Binder variants against acyl-coenzyme A thioesterase 13

The target was acyl-coenzyme A thioesterase 13: MIWLKKAKTLLEWVMHSGNIHSFDRNLEKMTVVSAAPGKVICEMKVEEQHTNKIGTLHGGLTATLVDVVSSLALLCTERGVSGVSVDMNITYLSTAKIGDDILITAHILKEGRSLSFASVDLTNKATGKLIAQGRHTKHMGNTPFEGNEKKSNNECPEST

The starting minibinder was: GEIISETKPFKVGDDEYVVIKERIPVIDSEDEFLVHTQIKRVSDGLVVFERFLGLDENDPEENEYRTKPPETIEEAKKFLEEYGEEMVREQEQ

In silico complex, binder last:
Amino acid sequence: MIWLKKAKTLLEWVMHSGNIHSFDRNLEKMTVVSAAPGKVICEMKVEEQHTNKIGTLHGGLTATLVDVVSSLALLCTERGVSGVSVDMNITYLSTAKIGDDILITAHILKEGRSLSFASVDLTNKATGKLIAQGRHTKHMGNTPFEGNEKKSNNECPEST
Amino acid sequence: GEIISETKPFKVGDDEYVVIKERIPVIDSEDEFLVHTQIKRVSDGLVVFERFLGLDENDPEENEYRTKPPETIEEAKKFLEEYGEEMVREQEQ
Repeated sequence: MIWLKKAKTLLEWVMHSGNIHSFDRNLEKMTVVSAAPGKVICEMKVEEQHTNKIGTLHGGLTATLVDVVSSLALLCTERGVSGVSVDMNITYLSTAKIGDDILITAHILKEGRSLSFASVDLTNKATGKLIAQGRHTKHMGNTPFEGNEKKSNNECPEST
Repeated sequence: GEIISETKPFKVGDDEYVVIKERIPVIDSEDEFLVHTQIKRVSDGLVVFERFLGLDENDPEENEYRTKPPETIEEAKKFLEEYGEEMVREQEQ
């Protein structure tokens, strides 16, 4: 199974799993455009429902995007465990407005035995301008991973 | 997706748990699915373990190379006992 299909399937599952109170329908229009081990890129057009009354991307939705897309990136690893949030930090750097296309790029910086560390950048697709930058640390528990390595080499792209 | 199995409740320490398996069809594929395996605490619905594993019905040899999650009550009890001890140690720090 290619990582893009897995990430798309997981995003659809999250949005339609019946937990409407945990997810606003605001994510219905988000798509997965790229996925690789520990890296996921999503895209979303900013529309009226995504903004506050002055027409700029809602800060609470930005936090939801950081959470969801970093979680997809974590699920796109050999371990495939969702984990529980320990810490999430978001720096809001500029605004996004109705009509902008934004990219949400998540990277697993490190996957330790019990903790994972992810970065997430929101950028304006047309200009490359950084809208927000997030860091997300999750506790995965001490779930042992002893998968077969003969077919999928378990090479971390970056350790430490 | 479709729940394909669920155990009866079983006790570990003071809490009861179930193991649930769910099949999730892969987008744009007729032959691929994810198996979502979770261990859920009955009292409050807390998911203490979950894994999403891709399986291909038409390639059973490939599926054999994938790590099997805890699926039976006995396997889940062993998992919870091992991780329960670690959670206590983490709280003591």

All structures and binding changes come from a computational model's assessment of each variant's interface, not from measurements.

In round 1, Phe79Trp in the binder's second helix was predicted to strengthen binding. The phenylalanine had rested on target Thr143, whereas the tryptophan lay against neighboring Asn142. The broader indole may have fitted this polar loop better, and the variant became the baseline.

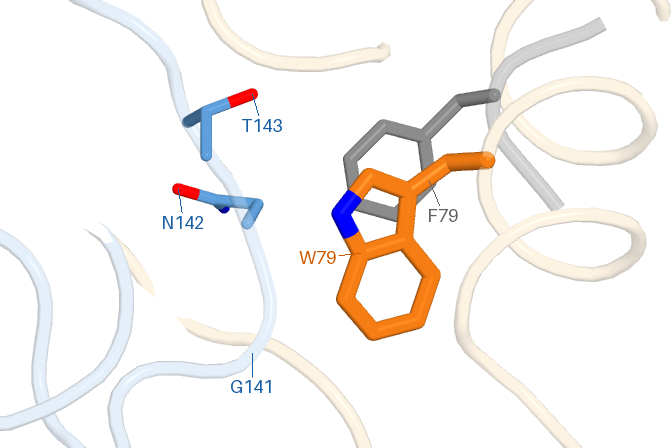
Phe79Trp beside target Gly141, Asn142 and Thr143, with the old side chain gray, the new one orange and target residues blue. Each close-up shows one of several predicted models, with close polar atoms joined by dashes; a bond that most other predictions lack is treated as absent in the text.

Round 2 paired Phe49Leu with Leu53Trp in the binder's fifth strand and was computed to be strongly unfavorable. Phe49 had only grazed target Asn142 and Leu53 had no stable partner, yet the variant could not be placed reliably on the target. Those sparse contacts did not explain the loss, and both edits were dropped.

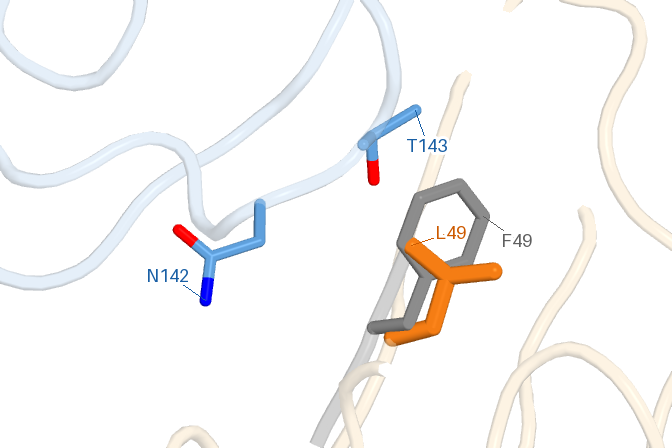
Phe49Leu with target Asn142 and Thr143.

Phe49Ile alone, in round 3, was predicted to weaken binding and was discarded. The light touch on target Asn142 again gave way to an uncertain binding mode. Both aliphatic replacements accompanied a loss, suggesting that the aromatic ring mattered, perhaps to the binder's own packing.

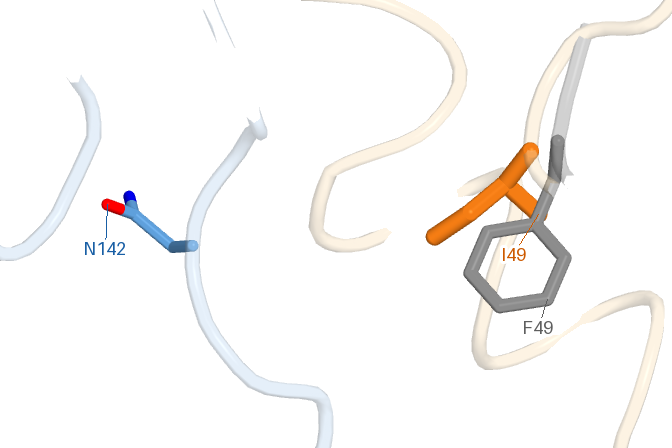
Phe49Ile with target Asn142.

Round 4 put Met87Glu into the second helix, an edit computed to be unfavorable. Methionine had packed against target Val84 and Gly141, while glutamate left no dependable model of the complex. A carboxylate would probably be costly to bury against that nonpolar surface, and Met87 stayed.

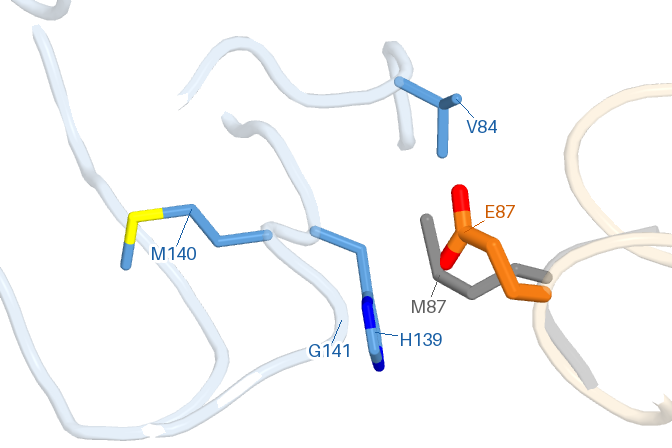
Met87Glu, overlaid on the earlier design's pose, with target Val84, His139, Met140 and Gly141.

Glu22Val, in the third strand, was predicted to weaken binding in round 5. Glutamate had formed a hydrogen bond with target Trp13, which a valine side chain cannot do, and the variant's placement was uncertain. The loss of polarity or reach may have been responsible, and the edit was set aside.

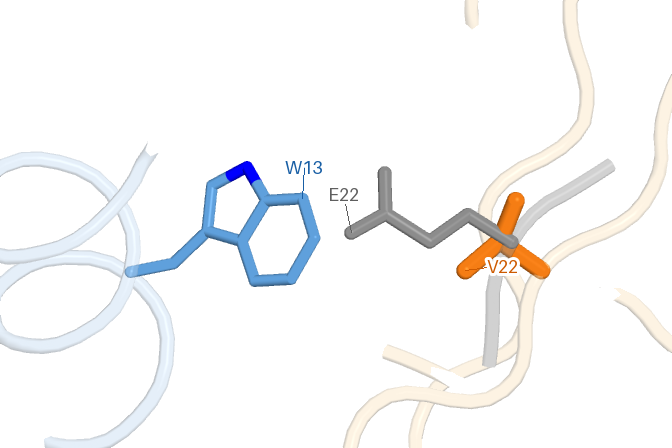
Glu22Val with target Trp13.

At the same position, Glu22Gln left predicted binding about the same in round 6. Glutamine merely brushed target Trp13, and binder Phe52 lost its backbone hydrogen bond to target Lys6. The bond to Trp13 thus seemed dispensable, and valine's problem more likely lay in its short, branched, nonpolar side chain. The baseline kept Glu22.

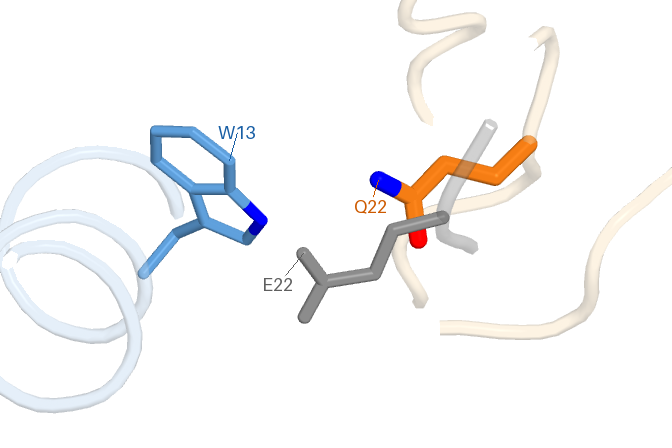
Glu22Gln with target Trp13.

Round 7 combined Phe49Met with Glu61Phe in the first helix and was predicted to weaken binding greatly. Phe49 had made only glancing contact with target Asn142 and Glu61 no consistent contact, but the variant had no convincing docked position. This fitted a need for the ring at 49, although the new phenylalanine could also have contributed. Neither edit was kept.

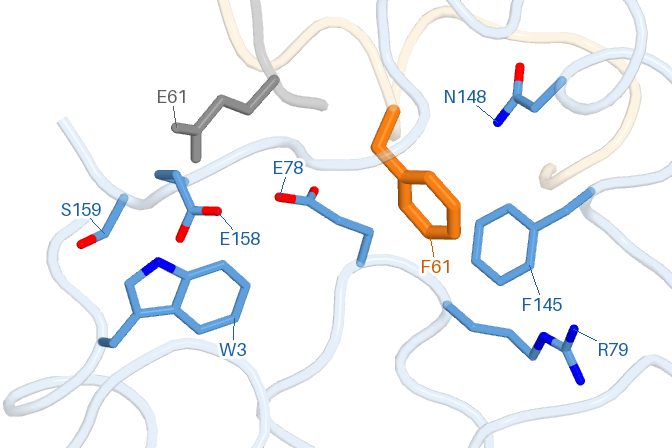
Glu61Phe, overlaid on the earlier design's pose, with target residues including Glu78, Arg79, Phe145 and Asn148.

The loop edit Pro70Phe was computed to be favorable in round 8 and entered the baseline. Neither residue touched the target steadily, but the binder shifted. Binder Phe49 now met target Val81, binder Pro69 met target Phe145, and binder Glu86 met target His139, while binder Glu50 lost a hydrogen bond to target Ser82. The benefit looked indirect, possibly because removing proline's backbone constraint let the binder settle differently.

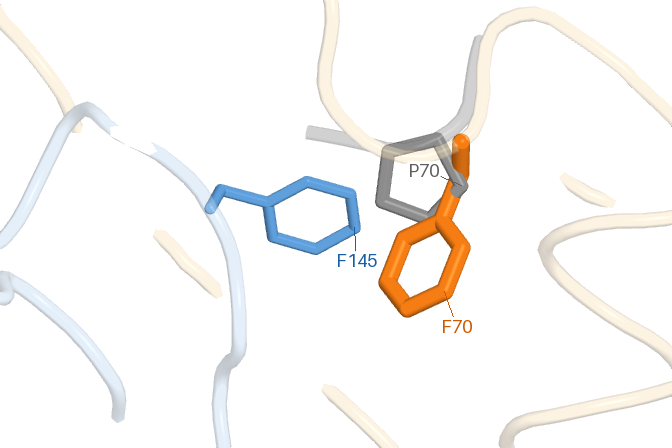
Pro70Phe with target Phe145.

In round 9, Tyr65Phe in the first helix made no appreciable difference to predicted binding. Tyrosine had skimmed target Glu146 and Glu149, whereas phenylalanine lay against target Asn148, Glu149 and Lys150. Closer packing on this very polar stretch apparently offered little, and Tyr65 remained.

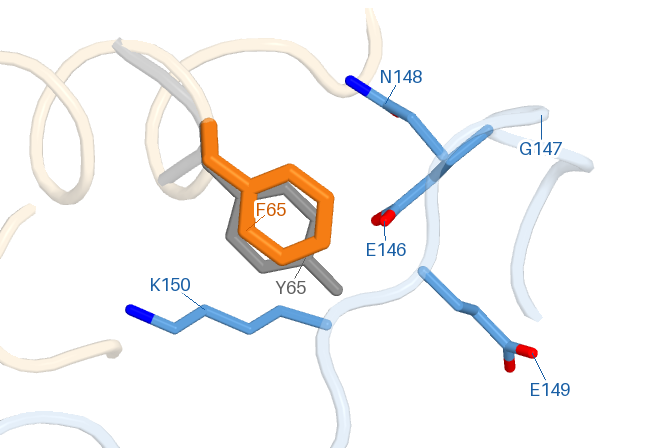
Tyr65Phe with the target loop from Glu146 to Lys150.

Round 10 brought His36Phe to the fourth strand and was computed to be unfavorable. Both rings packed against target Trp13, but binder Glu50 lost its packing on target Ser82. The larger, nonpolar ring may have disturbed its neighbors, and it was not retained.

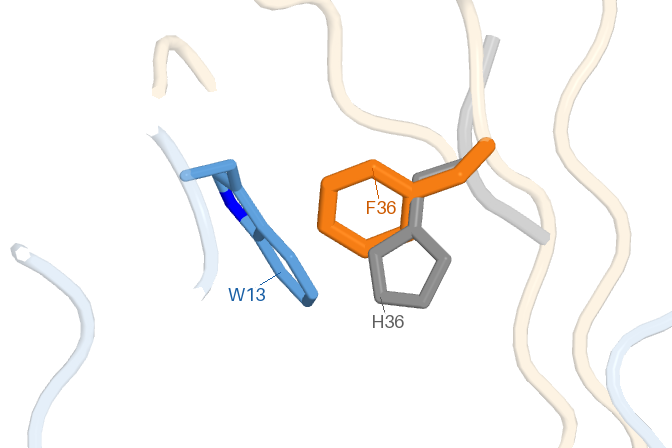
His36Phe with target Trp13.

His36Val, in round 11, was computed to be roughly neutral. Valine scarcely reached target Trp13, but binder Glu50 now packed there, perhaps compensating. Position 36 seemed to tolerate a smaller side chain more readily than a larger one. Histidine stayed in the baseline.

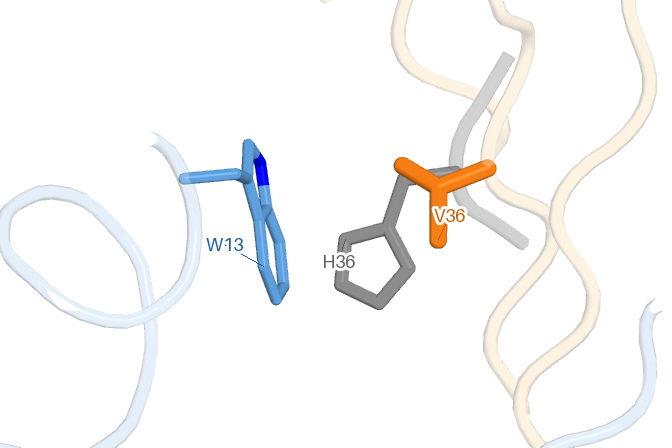
His36Val with target Trp13.

Round 12 joined Phe52Tyr in the fifth strand to Glu86Ser in the second helix, with little change in predicted binding. Tyrosine preserved the packing on target Leu10, Trp13 and Leu75 and the backbone hydrogen bonds to target Lys6 and Gly80. Serine replaced packing on target His139 with a hydrogen bond. Binder Glu22 took over from His36 against target Trp13, and binder Pro69 lost target Phe145. These exchanges may have canceled out, and neither edit went forward.

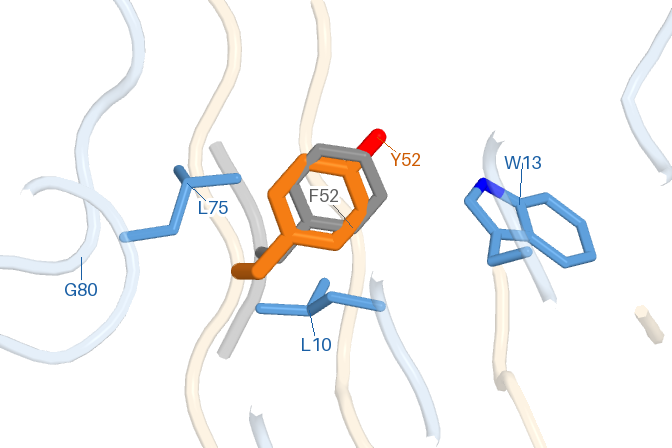
Phe52Tyr with target Leu10, Trp13, Leu75 and Gly80.

With Tyr65Glu in round 13, predicted binding was essentially unchanged. Faint contacts with target Glu146 and Glu149 gave way to an equally faint one with Asn148. Since both phenylalanine and glutamate were tolerated, this position appeared to contribute little, and the baseline was left alone.

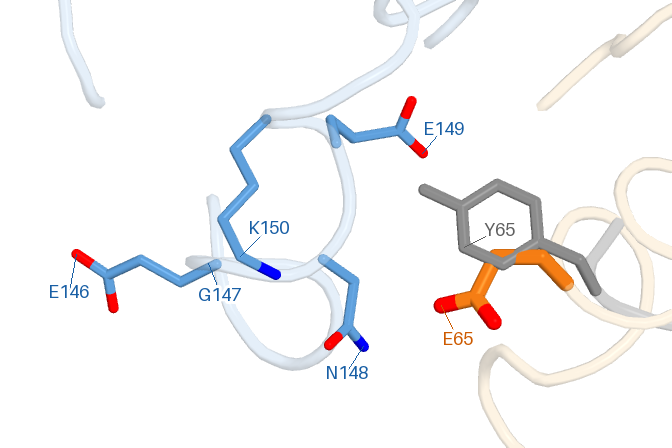
Tyr65Glu with the target loop from Glu146 to Lys150.

In round 14, Glu90Leu in the second helix was predicted to strengthen binding. Glutamate had packed only against target Val84, while leucine covered Val84, Val86 and His139. Binder Tyr83 also gained packing on target His139. A hydrophobic side chain probably suited these valine-bearing strands better than a charge, in keeping with the result at binder position 87. Leu90 was carried forward.

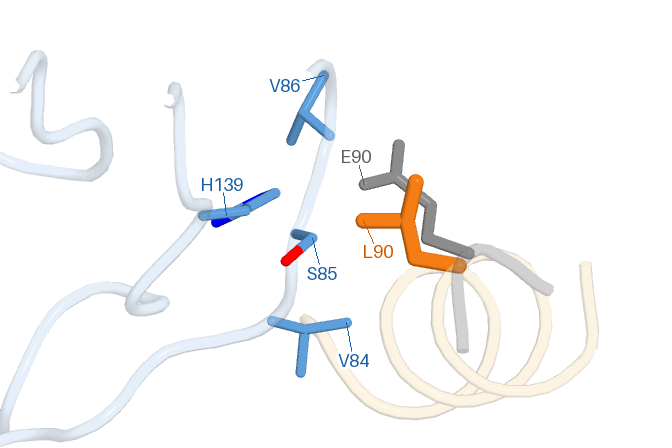
Glu90Leu with target Val84, Ser85, Val86 and His139.

Round 15 combined Leu53Val in the fifth strand with the loop edit Pro69Glu, and the pair was computed to be favorable. Position 53 traded marginal contacts with target Glu78 and Arg79 for one with Lys6, while position 69 stayed against target Phe145. Binder Ile27 gained packing on target Glu12, and binder Arg66 formed a hydrogen bond to the backbone of target Glu78, although binder Tyr65 came away from target Phe145 and Lys150. The gain may have come from these wider adjustments and could not be assigned to either edit. Both joined the baseline.

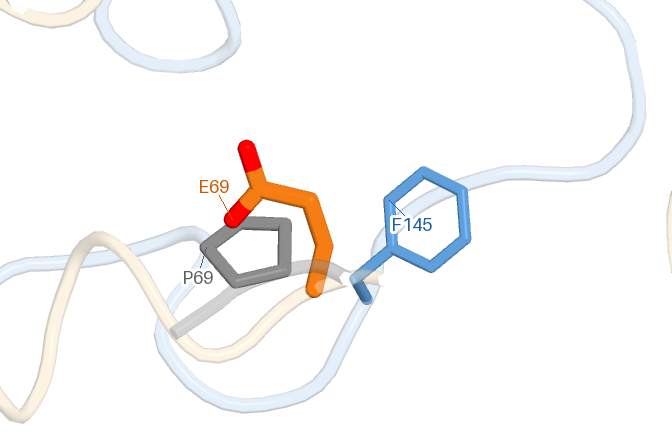
Pro69Glu with target Phe145.

Glu61Asp was predicted to weaken binding in round 16. By then binder Glu61 formed a salt bridge with target Lys151, but aspartate held no lasting contact, and binder Tyr83 also lost target His139. With the same charge and one less methylene, aspartate probably fell short of the lysine. Glutamate was kept.

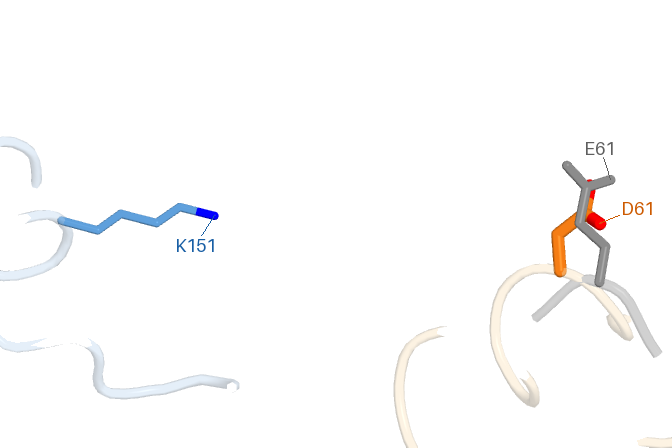
Glu61Asp with target Lys151.

In round 17, Leu55Pro in the fifth strand was computed to be unfavorable and was not adopted. Leucine had brushed target Met1, and proline just reached target Ile2 and Lys6. Binder Asp28 lost its backbone hydrogen bond to target Lys5, and binder Glu32 and Tyr83 lost packing on target Met1 and His139, respectively. Binder Phe49 gained target Thr143, and binder Arg66 gained target Phe145. Proline lacks a backbone amide hydrogen and may have distorted the strand.

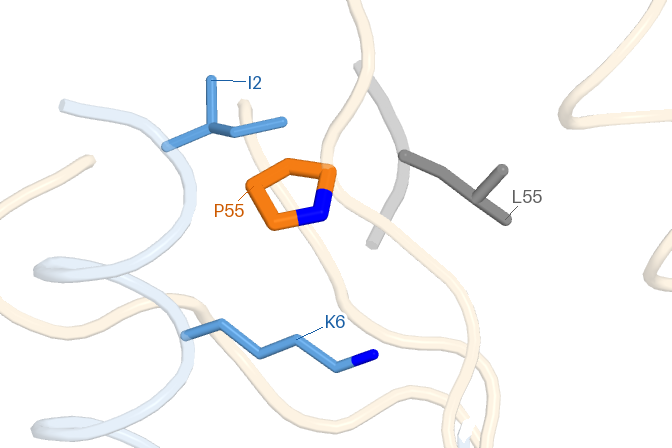
Leu55Pro, with the old binder overlaid on the new pose, beside target Ile2 and Lys6.

Round 18 paired Glu22Arg with Arg51Lys and was predicted to weaken binding. Position 22 remained in slight contact with target Trp13. In the fifth strand, Arg51 had hydrogen-bonded to the backbone of target Arg79 and packed against Gly80 and Val81, whereas lysine kept only Val81. Binder Tyr83 lost target His139 as well. Losing the guanidinium group was a plausible cause, though the two edits were not separated, and both were dropped.

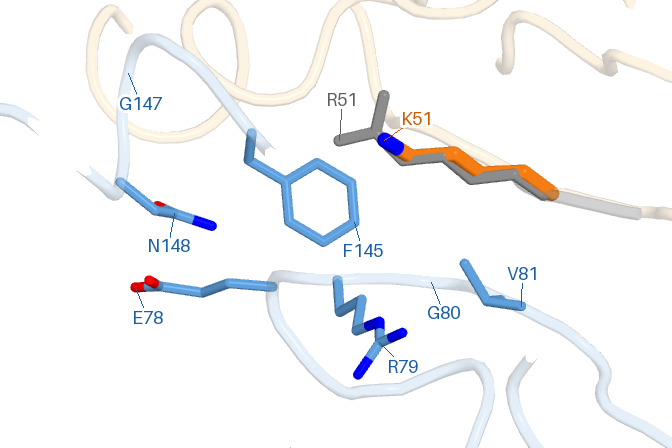
Arg51Lys with target Glu78 through Val81, Phe145, Gly147 and Asn148.

The best design was the baseline from round 15, carrying Leu53Val, Pro69Glu, Pro70Phe, Phe79Trp and Glu90Leu. Together these edits were predicted to strengthen binding greatly over the start, and the interface was modelled with confidence.

Its sequence was: GEIISETKPFKVGDDEYVVIKERIPVIDSEDEFLVHTQIKRVSDGLVVFERFVGLDENDPEENEYRTKEFETIEEAKKWLEEYGEEMVRLQEQ

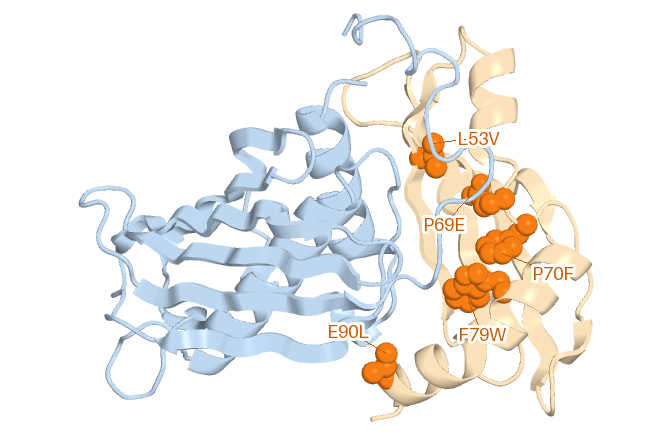
The whole final complex, with the target pale blue, the binder pale orange and side chains that differ from the start as orange spheres.

Overall, the predictions favored an aromatic residue at binder position 52, phenylalanine or probably tyrosine, against target Leu10, Trp13 and Leu75. Binder positions 50 and 52 made backbone hydrogen bonds with target Ser82 and Gly80, and arginine appeared to suit position 51 between them. Nonpolar binder residues Ile24, Val26, Ile27 and Leu34 covered the target's N-terminal segment. On the binder's second helix, hydrophobic side chains at 87 and 90 were favored against the patch around target Val84 and His139. Binder Phe49, Glu69 and Phe70 ended up gathered around target Phe145, while the long charged side chains of binder Glu61 and Arg66 reached target Lys151 and Glu78. Tryptophan was preferred at binder position 79, although it was not among the final contacts.

Within the binder, the predictions argued against glutamate at 87 or 90, a shorter acid at 61, proline at 55, valine at 22 and phenylalanine at 36. They also disfavored every variant that gave up the ring at 49.